The target is a bacterial AAA domain-containing protein. Its binding site combines helices, strands and loops, with exposed hydrophobic side chains lying beside several acidic ones. The binder is a 64-residue helical minibinder.

Target sequence: MKVLAVYHNKGGVGKTTTVINLAAALSKKNKRVLVIDLDSQANTTFAAGLVKFQDEIHDNLKDNYIYQVIASRKDYSISDVARKSDFTNPPFYVVPSHIDLMEHEQELIQQPQALTRLLKKLDDVRKQYDVVLIDTPPSLNLYARIALITADYLLIPSDLRPFANEGLRNVRRFVNGVNEFRDSIKKEPIEILGVIASKLGTATKFREYTLPRMIEIVEQQYGFSVLDSKIFERRETSKAIERLKEVGDLLIPDPISILDDDPKSQAAEEFEKLAQEVIQLVHI

Starting binder sequence: MLTYKEIKEELKKIFKKNKLKVSDEQLFYAVYAHVRSNAGKGWNLESIEKFAKKFIKLMRRKRQ

Modelled complex:
Amino acid sequence: MKVLAVYHNKGGVGKTTTVINLAAALSKKNKRVLVIDLDSQANTTFAAGLVKFQDEIHDNLKDNYIYQVIASRKDYSISDVARKSDFTNPPFYVVPSHIDLMEHEQELIQQPQALTRLLKKLDDVRKQYDVVLIDTPPSLNLYARIALITADYLLIPSDLRPFANEGLRNVRRFVNGVNEFRDSIKKEPIEILGVIASKLGTATKFREYTLPRMIEIVEQQYGFSVLDSKIFERRETSKAIERLKEVGDLLIPDPISILDDDPKSQAAEEFEKLAQEVIQLVHI
Amino acid sequence: MLTYKEIKEELKKIFKKNKLKVSDEQLFYAVYAHVRSNAGKGWNLESIEKFAKKFIKLMRRKRQ
Repeated sequence: MKVLAVYHNKGGVGKTTTVINLAAALSKKNKRVLVIDLDSQANTTFAAGLVKFQDEIHDNLKDNYIYQVIASRKDYSISDVARKSDFTNPPFYVVPSHIDLMEHEQELIQQPQALTRLLKKLDDVRKQYDVVLIDTPPSLNLYARIALITADYLLIPSDLRPFANEGLRNVRRFVNGVNEFRDSIKKEPIEILGVIASKLGTATKFREYTLPRMIEIVEQQYGFSVLDSKIFERRETSKAIERLKEVGDLLIPDPISILDDDPKSQAAEEFEKLAQEVIQLVHI
Repeated sequence: MLTYKEIKEELKKIFKKNKLKVSDEQLFYAVYAHVRSNAGKGWNLESIEKFAKKFIKLMRRKRQ
């Protein structure tokens, strides 16, 4: 089982879209995928279609999400909390997040064992999943730290623009600090796989002249490898995630992967290529 | 940036102003649809108003 943290210190880089469609693409390649949503905004939980009105009324999601996994010593296994997502076929599993996660940070900081509970509980499911994707909040908080302590590999979605590149120095500093903690628990340093060029414009001038220079800056000035796969900003991907259905008198969110909605699209091909590159890099 | 509860309250106000009666279940799914549509663009009053206008048109068309 390989654990990948998907993280950038800056938001708005296409992280959620990349996580959920990468999970879908890996599932279509017959990998058993677990997604862990550690972001208190819960964007990946929403995109996975896991937020239901019945769960809100019965308070079910609030009592069974990533918080209980981190906070409880023996209760709330990964298998107790993980939910099947029909975002793609075949389905993958998600440990959901909730907005209340932000309220628990100060309490959990007082518990030194909170840093390693996710790591320990993931060991119990090593034979159930081939790959774990951790959707990591764009911050330096406890939850970002937990993700980087837990993961074997780091993937960094970035739009390669100056604001996102500025955040890469913070990412390296943060990784160095996390690696000191990992050493104290006899865990190897996290392996940085590289930057995923994400949320890219499709204009011909950008692709031919600007993008190669942006990649060169990231590699030579910031010292990060850039993956071969490129994720362009495409309307068909947004439409699949934004999909609605009619159920009686209701309009209900019905998100679906681009790989199921339009498997022959350029967007679907891009996520398929990304999944293949990730499979080769982490040997799954 | 607005919270989930603030988004819900703003959408409820806009629906009332436009005389669109919605159930608690429909309001929940309207908030969910807004949050999903504006991931990475920010949750603010302008984005809520743009979303609400589109959503009201869809609901009225469905009910005809």

One part of the target site is built around F46, V51 and F53. The other runs from I241 to P255 and includes the strand residues L244 and L250 to P253, along with the acids E242, E246 and D249.

All structures here are predicted, and the changes in binding are computed from them rather than measured. Each mutant is compared with the parent, meaning the best design so far, and edits always refer to the binder.

The first mutant combines Y29I and W43L. Y29, on helix 2, hydrogen-bonds to the backbone of target F53 and rests against F53, I252 and P253, while the binder's loop residue W43 touches target Q41. Predicted affinity falls sharply. No reliable bound structure emerges; the smaller side chains may fail to fill the space left by the rings, but the two effects cannot be separated.

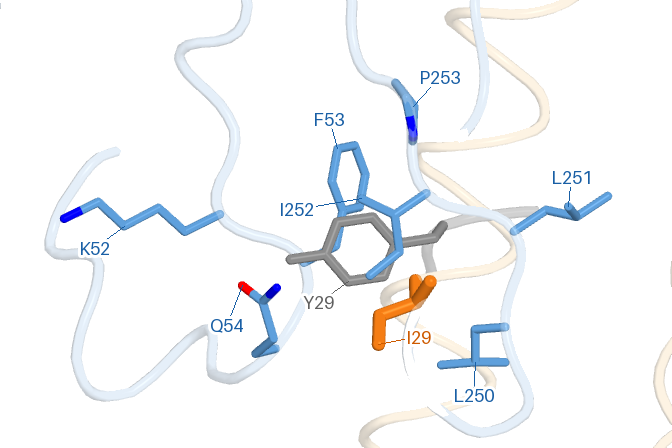
Y29I near target F53, I252 and P253, with the old side chain in gray, the new one in orange and target residues in blue. Dashes in these pictures mark polar contacts in a single prediction; the text follows the consensus of the predictions, so the two can differ.

F55I and K62R both alter helix 3. F55 leans on target L251, and K62 lies across target E246, D249, L250 and L251 while hydrogen-bonding to the G248 backbone. The pair is predicted to diminish binding greatly, and the binder's placement becomes uncertain. Since arginine keeps the positive charge, charge at position 62 appears insufficient to preserve this interface.

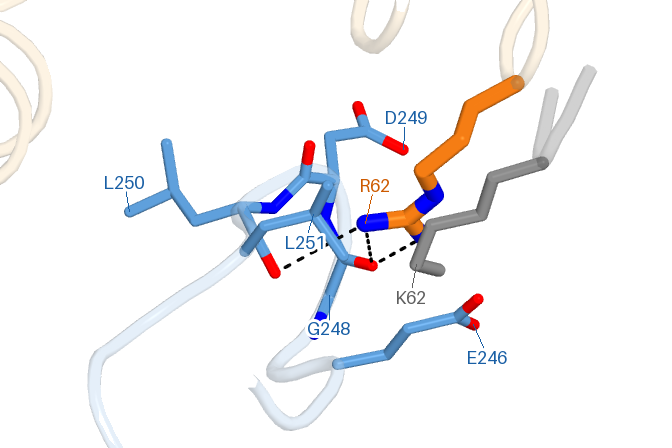
K62R beside target E246 and G248 to L251.

Another mutant pairs F55I with D24V. D24, on helix 2, only grazes target F53, and F55 contacts target L251. The result is a large fall in predicted affinity, with no dependable model of the complex. F55I is a suspect because it is shared with the previous mutant, though neither tests it alone.

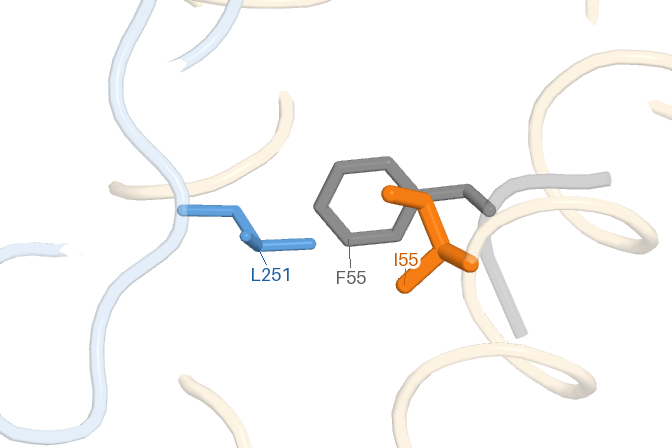
F55I and target L251, with the mutant overlaid on the parent's pose.

Y32H and L58K change helices 2 and 3, respectively. Y32 hydrogen-bonds to the backbone of target F46 and sits among F46, V51 and P253; L58 brushes target L244 and L251. Predicted affinity falls. The new contacts cannot be assigned reliably, but a smaller ring or a charge placed near two leucines could each be unfavorable.

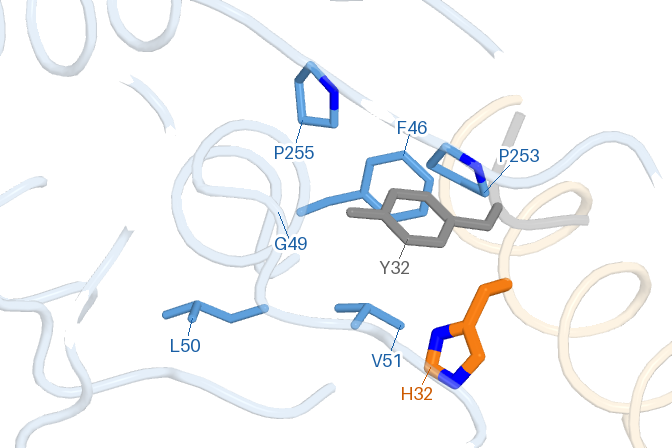
Y32H among target F46, V51 and P253.

Next come A33V and K62G. A33, on helix 2, lightly touches target L244 and P253, whereas K62 reaches target E246 and G248 to L251. Together the edits are predicted to diminish binding severely. The model finds no convincing bound arrangement. Glycine removes the entire side chain and tends to destabilize helices, which makes it a plausible cause.

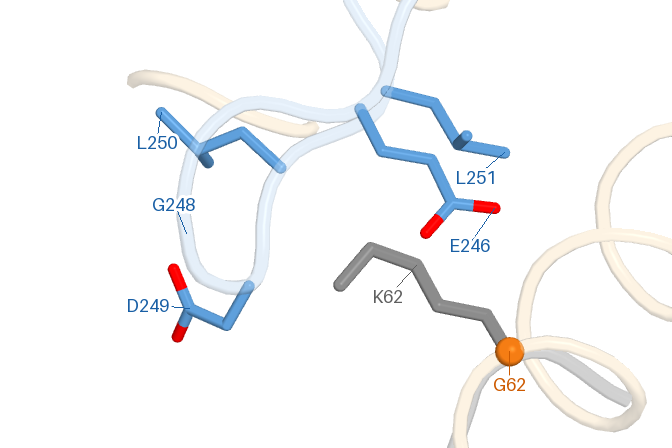
K62G, superimposed on the parent's pose, near target E246 and G248 to L251.

R36V is a single edit in helix 2. R36 hydrogen-bonds to the backbone of target I241, E242 and R243, and lies against I241, E242 and P253. Predicted affinity rises, and this mutant becomes the parent. V36 nestles against target F46, I241 and P255, suggesting that a compact nonpolar group suits this patch better than a long charged one, even at the cost of hydrogen bonds. Elsewhere, binder Q26 shifts its hydrogen bonding from target L251 to D249.

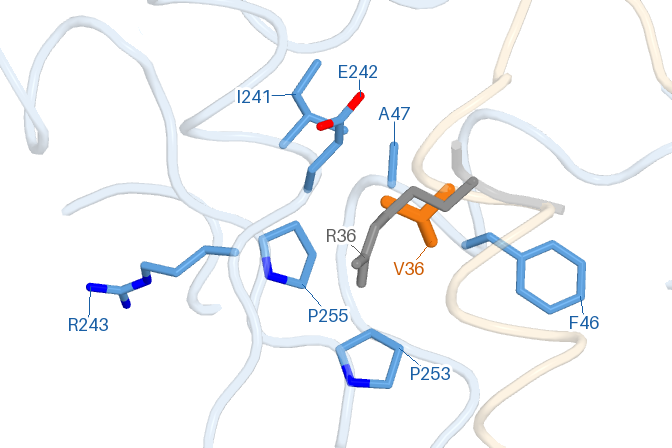
R36V with target F46, I241, E242, R243 and P255.

On the V36 parent, Y4S is combined with Y29R. Y4, on helix 1, has no consistent target contact. Y29 now hydrogen-bonds to the backbone of target K52 and touches K52, L250 and I252. Predicted affinity falls steeply, leaving no trustworthy pose. Arginine may be a poor match for these largely nonpolar contacts, and serine could also disturb the binder's own packing.

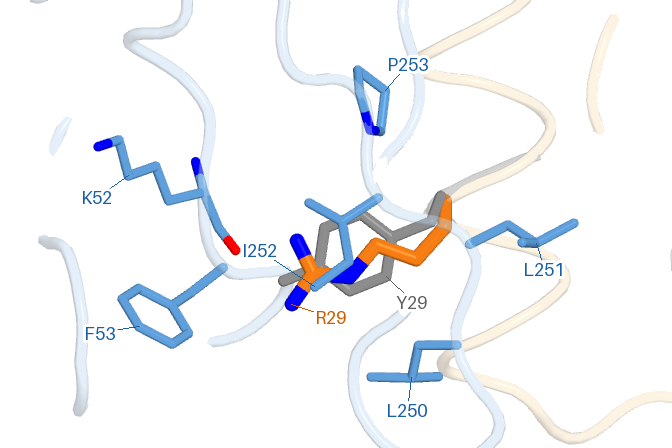
Y29R placed on the parent's pose, near target K52, L250 and I252.

F28Y and V36S both sit on helix 2. In this parent F28 only skims target V51, F53 and Q54, while V36 meets target F46, I241 and P255. The combination is predicted to diminish binding. Y28 remains marginal, near target V51 and K52, and S36 hydrogen-bonds to the target F46 backbone and touches P253. That bond probably fails to repay the lost nonpolar packing, although F28Y may contribute too.

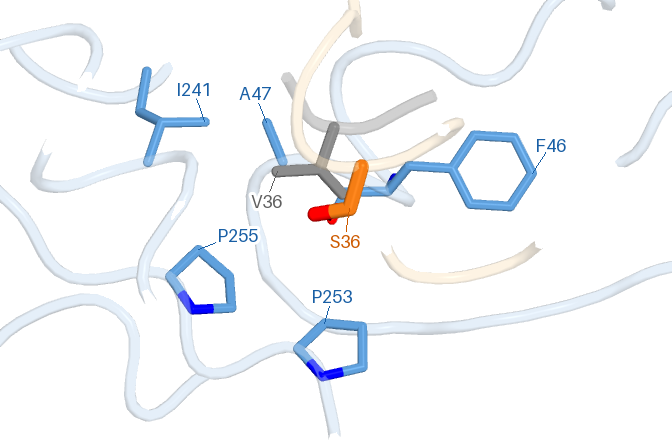
V36S beside target F46, I241, P253 and P255.

A39L accompanies F55I in the following mutant. The loop residue A39 touches target N43, and F55 rests on target L251. Predicted affinity is essentially unchanged, so neither edit is kept. L39 reaches target T16, N43 and I241, while I55 makes only glancing contact with target L244 and L251. A gain in the loop may offset a loss on helix 3, or this parent may simply tolerate both edits.

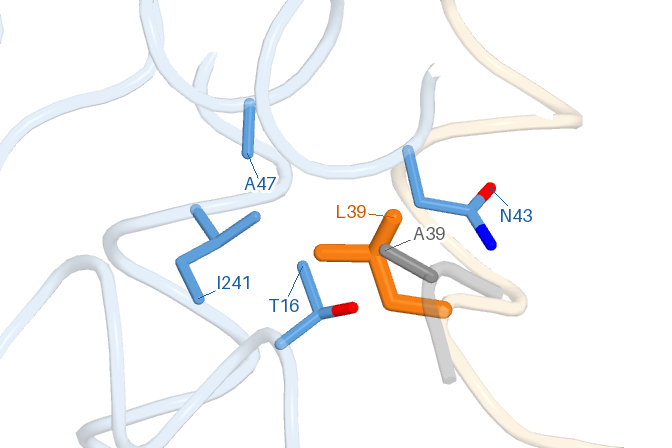
A39L near target T16, N43 and I241.

A33V is then tested alone, at a position where the parent's alanine contacts target P253. Predicted binding holds about level, and the parent keeps alanine. V33 adds contact with target L244, while binder Y29 loses target L250 and binder Q26 moves from target D249 back to L251. Valine seems to fit, which points toward K62G in the earlier pairing, though the parent there is different.

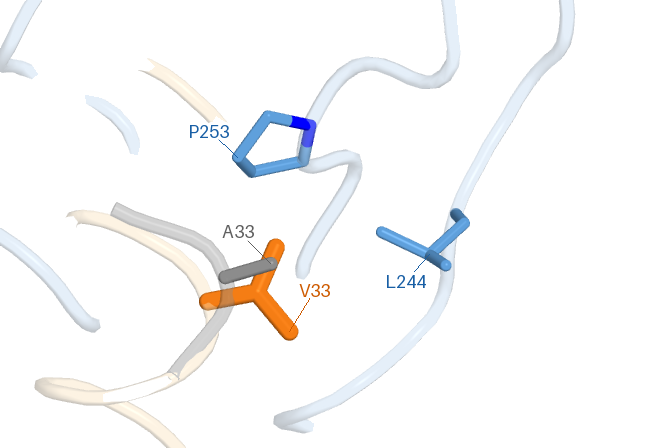
A33V with target L244 and P253.

Q26E and Y29R alter successive turns of helix 2. Q26 hydrogen-bonds to the side chain and backbone of target D249 and touches L250; Y29 contacts target K52, L250 and I252. A large fall in predicted affinity follows, and the binding geometry is unresolved. Glutamate could repel target D249, adding to any cost of replacing the tyrosine ring.

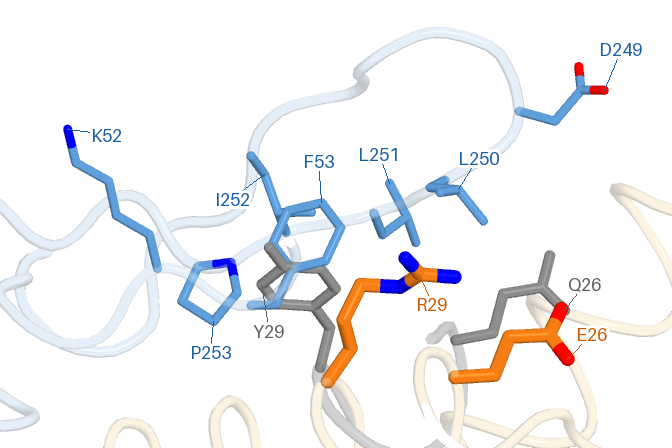
Q26E and Y29R near target K52, D249, L250 and I252.

Y4F comes with K62M. Y4 lacks a steady partner on the target, while K62 forms a salt bridge with target E246, hydrogen-bonds to the G248 backbone and touches D249. These edits are predicted to boost binding, and both join V36 in the parent. F4 meets target F46, and M62 stretches over target E246, D249, L250 and L251. Added nonpolar contact seems to outweigh the lost polar bonds, but neither edit can be credited alone.

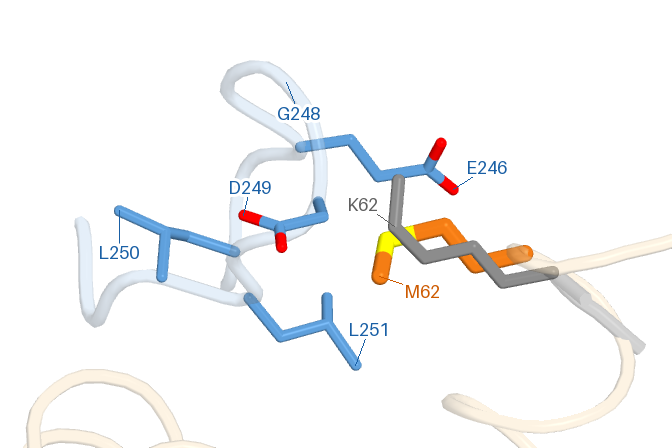
K62M alongside target E246 and G248 to L251.

Y29M and L58M introduce two methionines. In this parent Y29 hydrogen-bonds to the target F53 backbone and lies against F53, I252 and P253, while L58 just reaches target L244 and L251. Predicted affinity falls far below the parent's, and no credible complex is obtained. A flexible nonpolar chain may be unable to replace the broad, rigid tyrosine ring, although L58M could share responsibility.

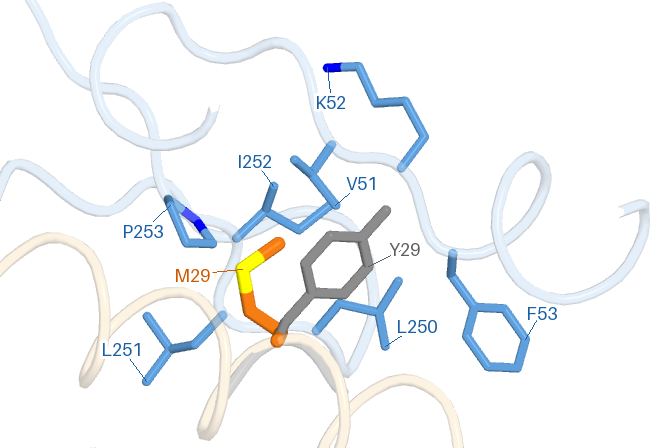
Y29M overlaid on the parent's pose, with target F53, I252 and P253.

Y32Q and S37F are made together on helix 2. Y32 hydrogen-bonds to the backbone of target F46 and L50 and contacts F46, V51 and P253; S37 touches target E242. Predicted affinity rises, and both edits are carried forward. Q32 retains only target V51, while F37 covers target E242 and L244. The new ring's packing is a likely source of the gain, though the pair does not isolate it.

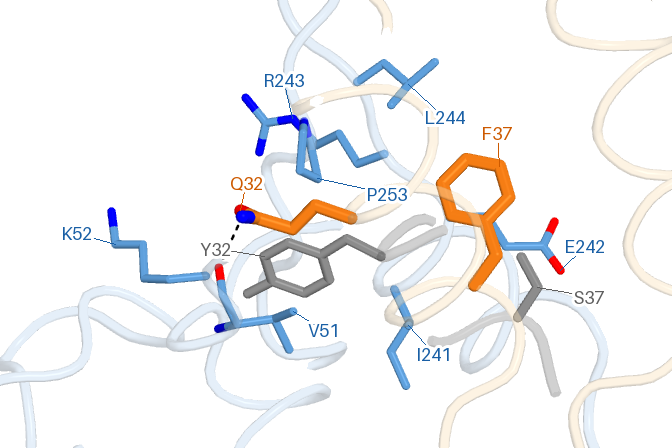
Y32Q and S37F with target V51, E242, L244 and P253.

F28W and F37K replace two phenylalanines. F28 rests on target F53, and F37 on target E242 and L244. This mutant is predicted to diminish binding, so the parent stands. W28 still contacts target F53, while K37 forms a salt bridge with target E242 but loses L244. An exposed charge pair may be worth less than covering that leucine, although the bulkier tryptophan could also matter.

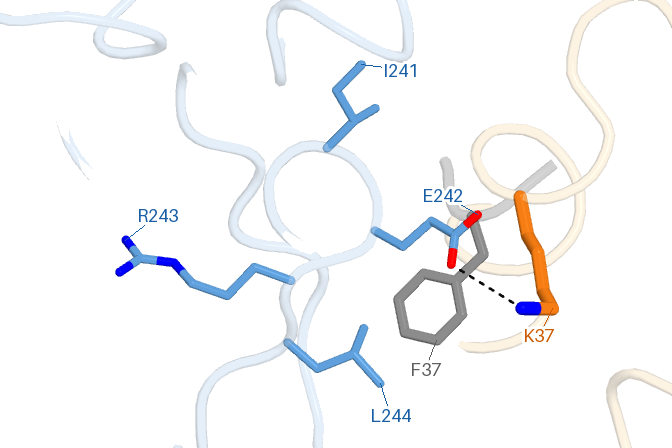
F37K beside target I241 to L244.

The best design overall carries Y4F, Y32Q, R36V, S37F and K62M. Its predicted affinity is far above that of the starting binder, and its interface is modelled with confidence.

Final binder sequence: MLTFKEIKEELKKIFKKNKLKVSDEQLFYAVQAHVVFNAGKGWNLESIEKFAKKFIKLMRRMRQ

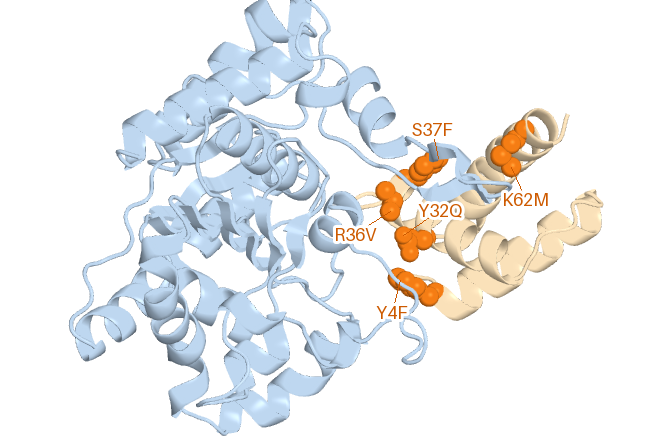
The final complex, with the target in pale blue, the binder in pale orange and side chains that differ from the start as orange spheres.

The predictions favor a largely nonpolar binding face centered on helix 2. The clearest preference is for a compact hydrophobic residue at binder position 36, against target F46 and P255. They also favor keeping Y29 against target L250, I252 and P253: every mutant replacing it loses heavily in predicted affinity, though each has a second edit. Paired edits support phenylalanine at 37 over target L244, phenylalanine at 4 beside target F46, and methionine at 62 along target L250 and L251. Binder F55 and M59 supply further packing on target L251, and binder Q26 hydrogen-bonds to its backbone. Position 33 accepts alanine or valine, and 32 can be glutamine alongside F37.

With the same caution about paired edits, the predictions disfavor arginine or serine at 36, lysine at 37, glycine or arginine at 62, and an acid at 26 near target D249. In general, they favor keeping well-fitted hydrophobic contact over trading it for a hydrogen bond or salt bridge.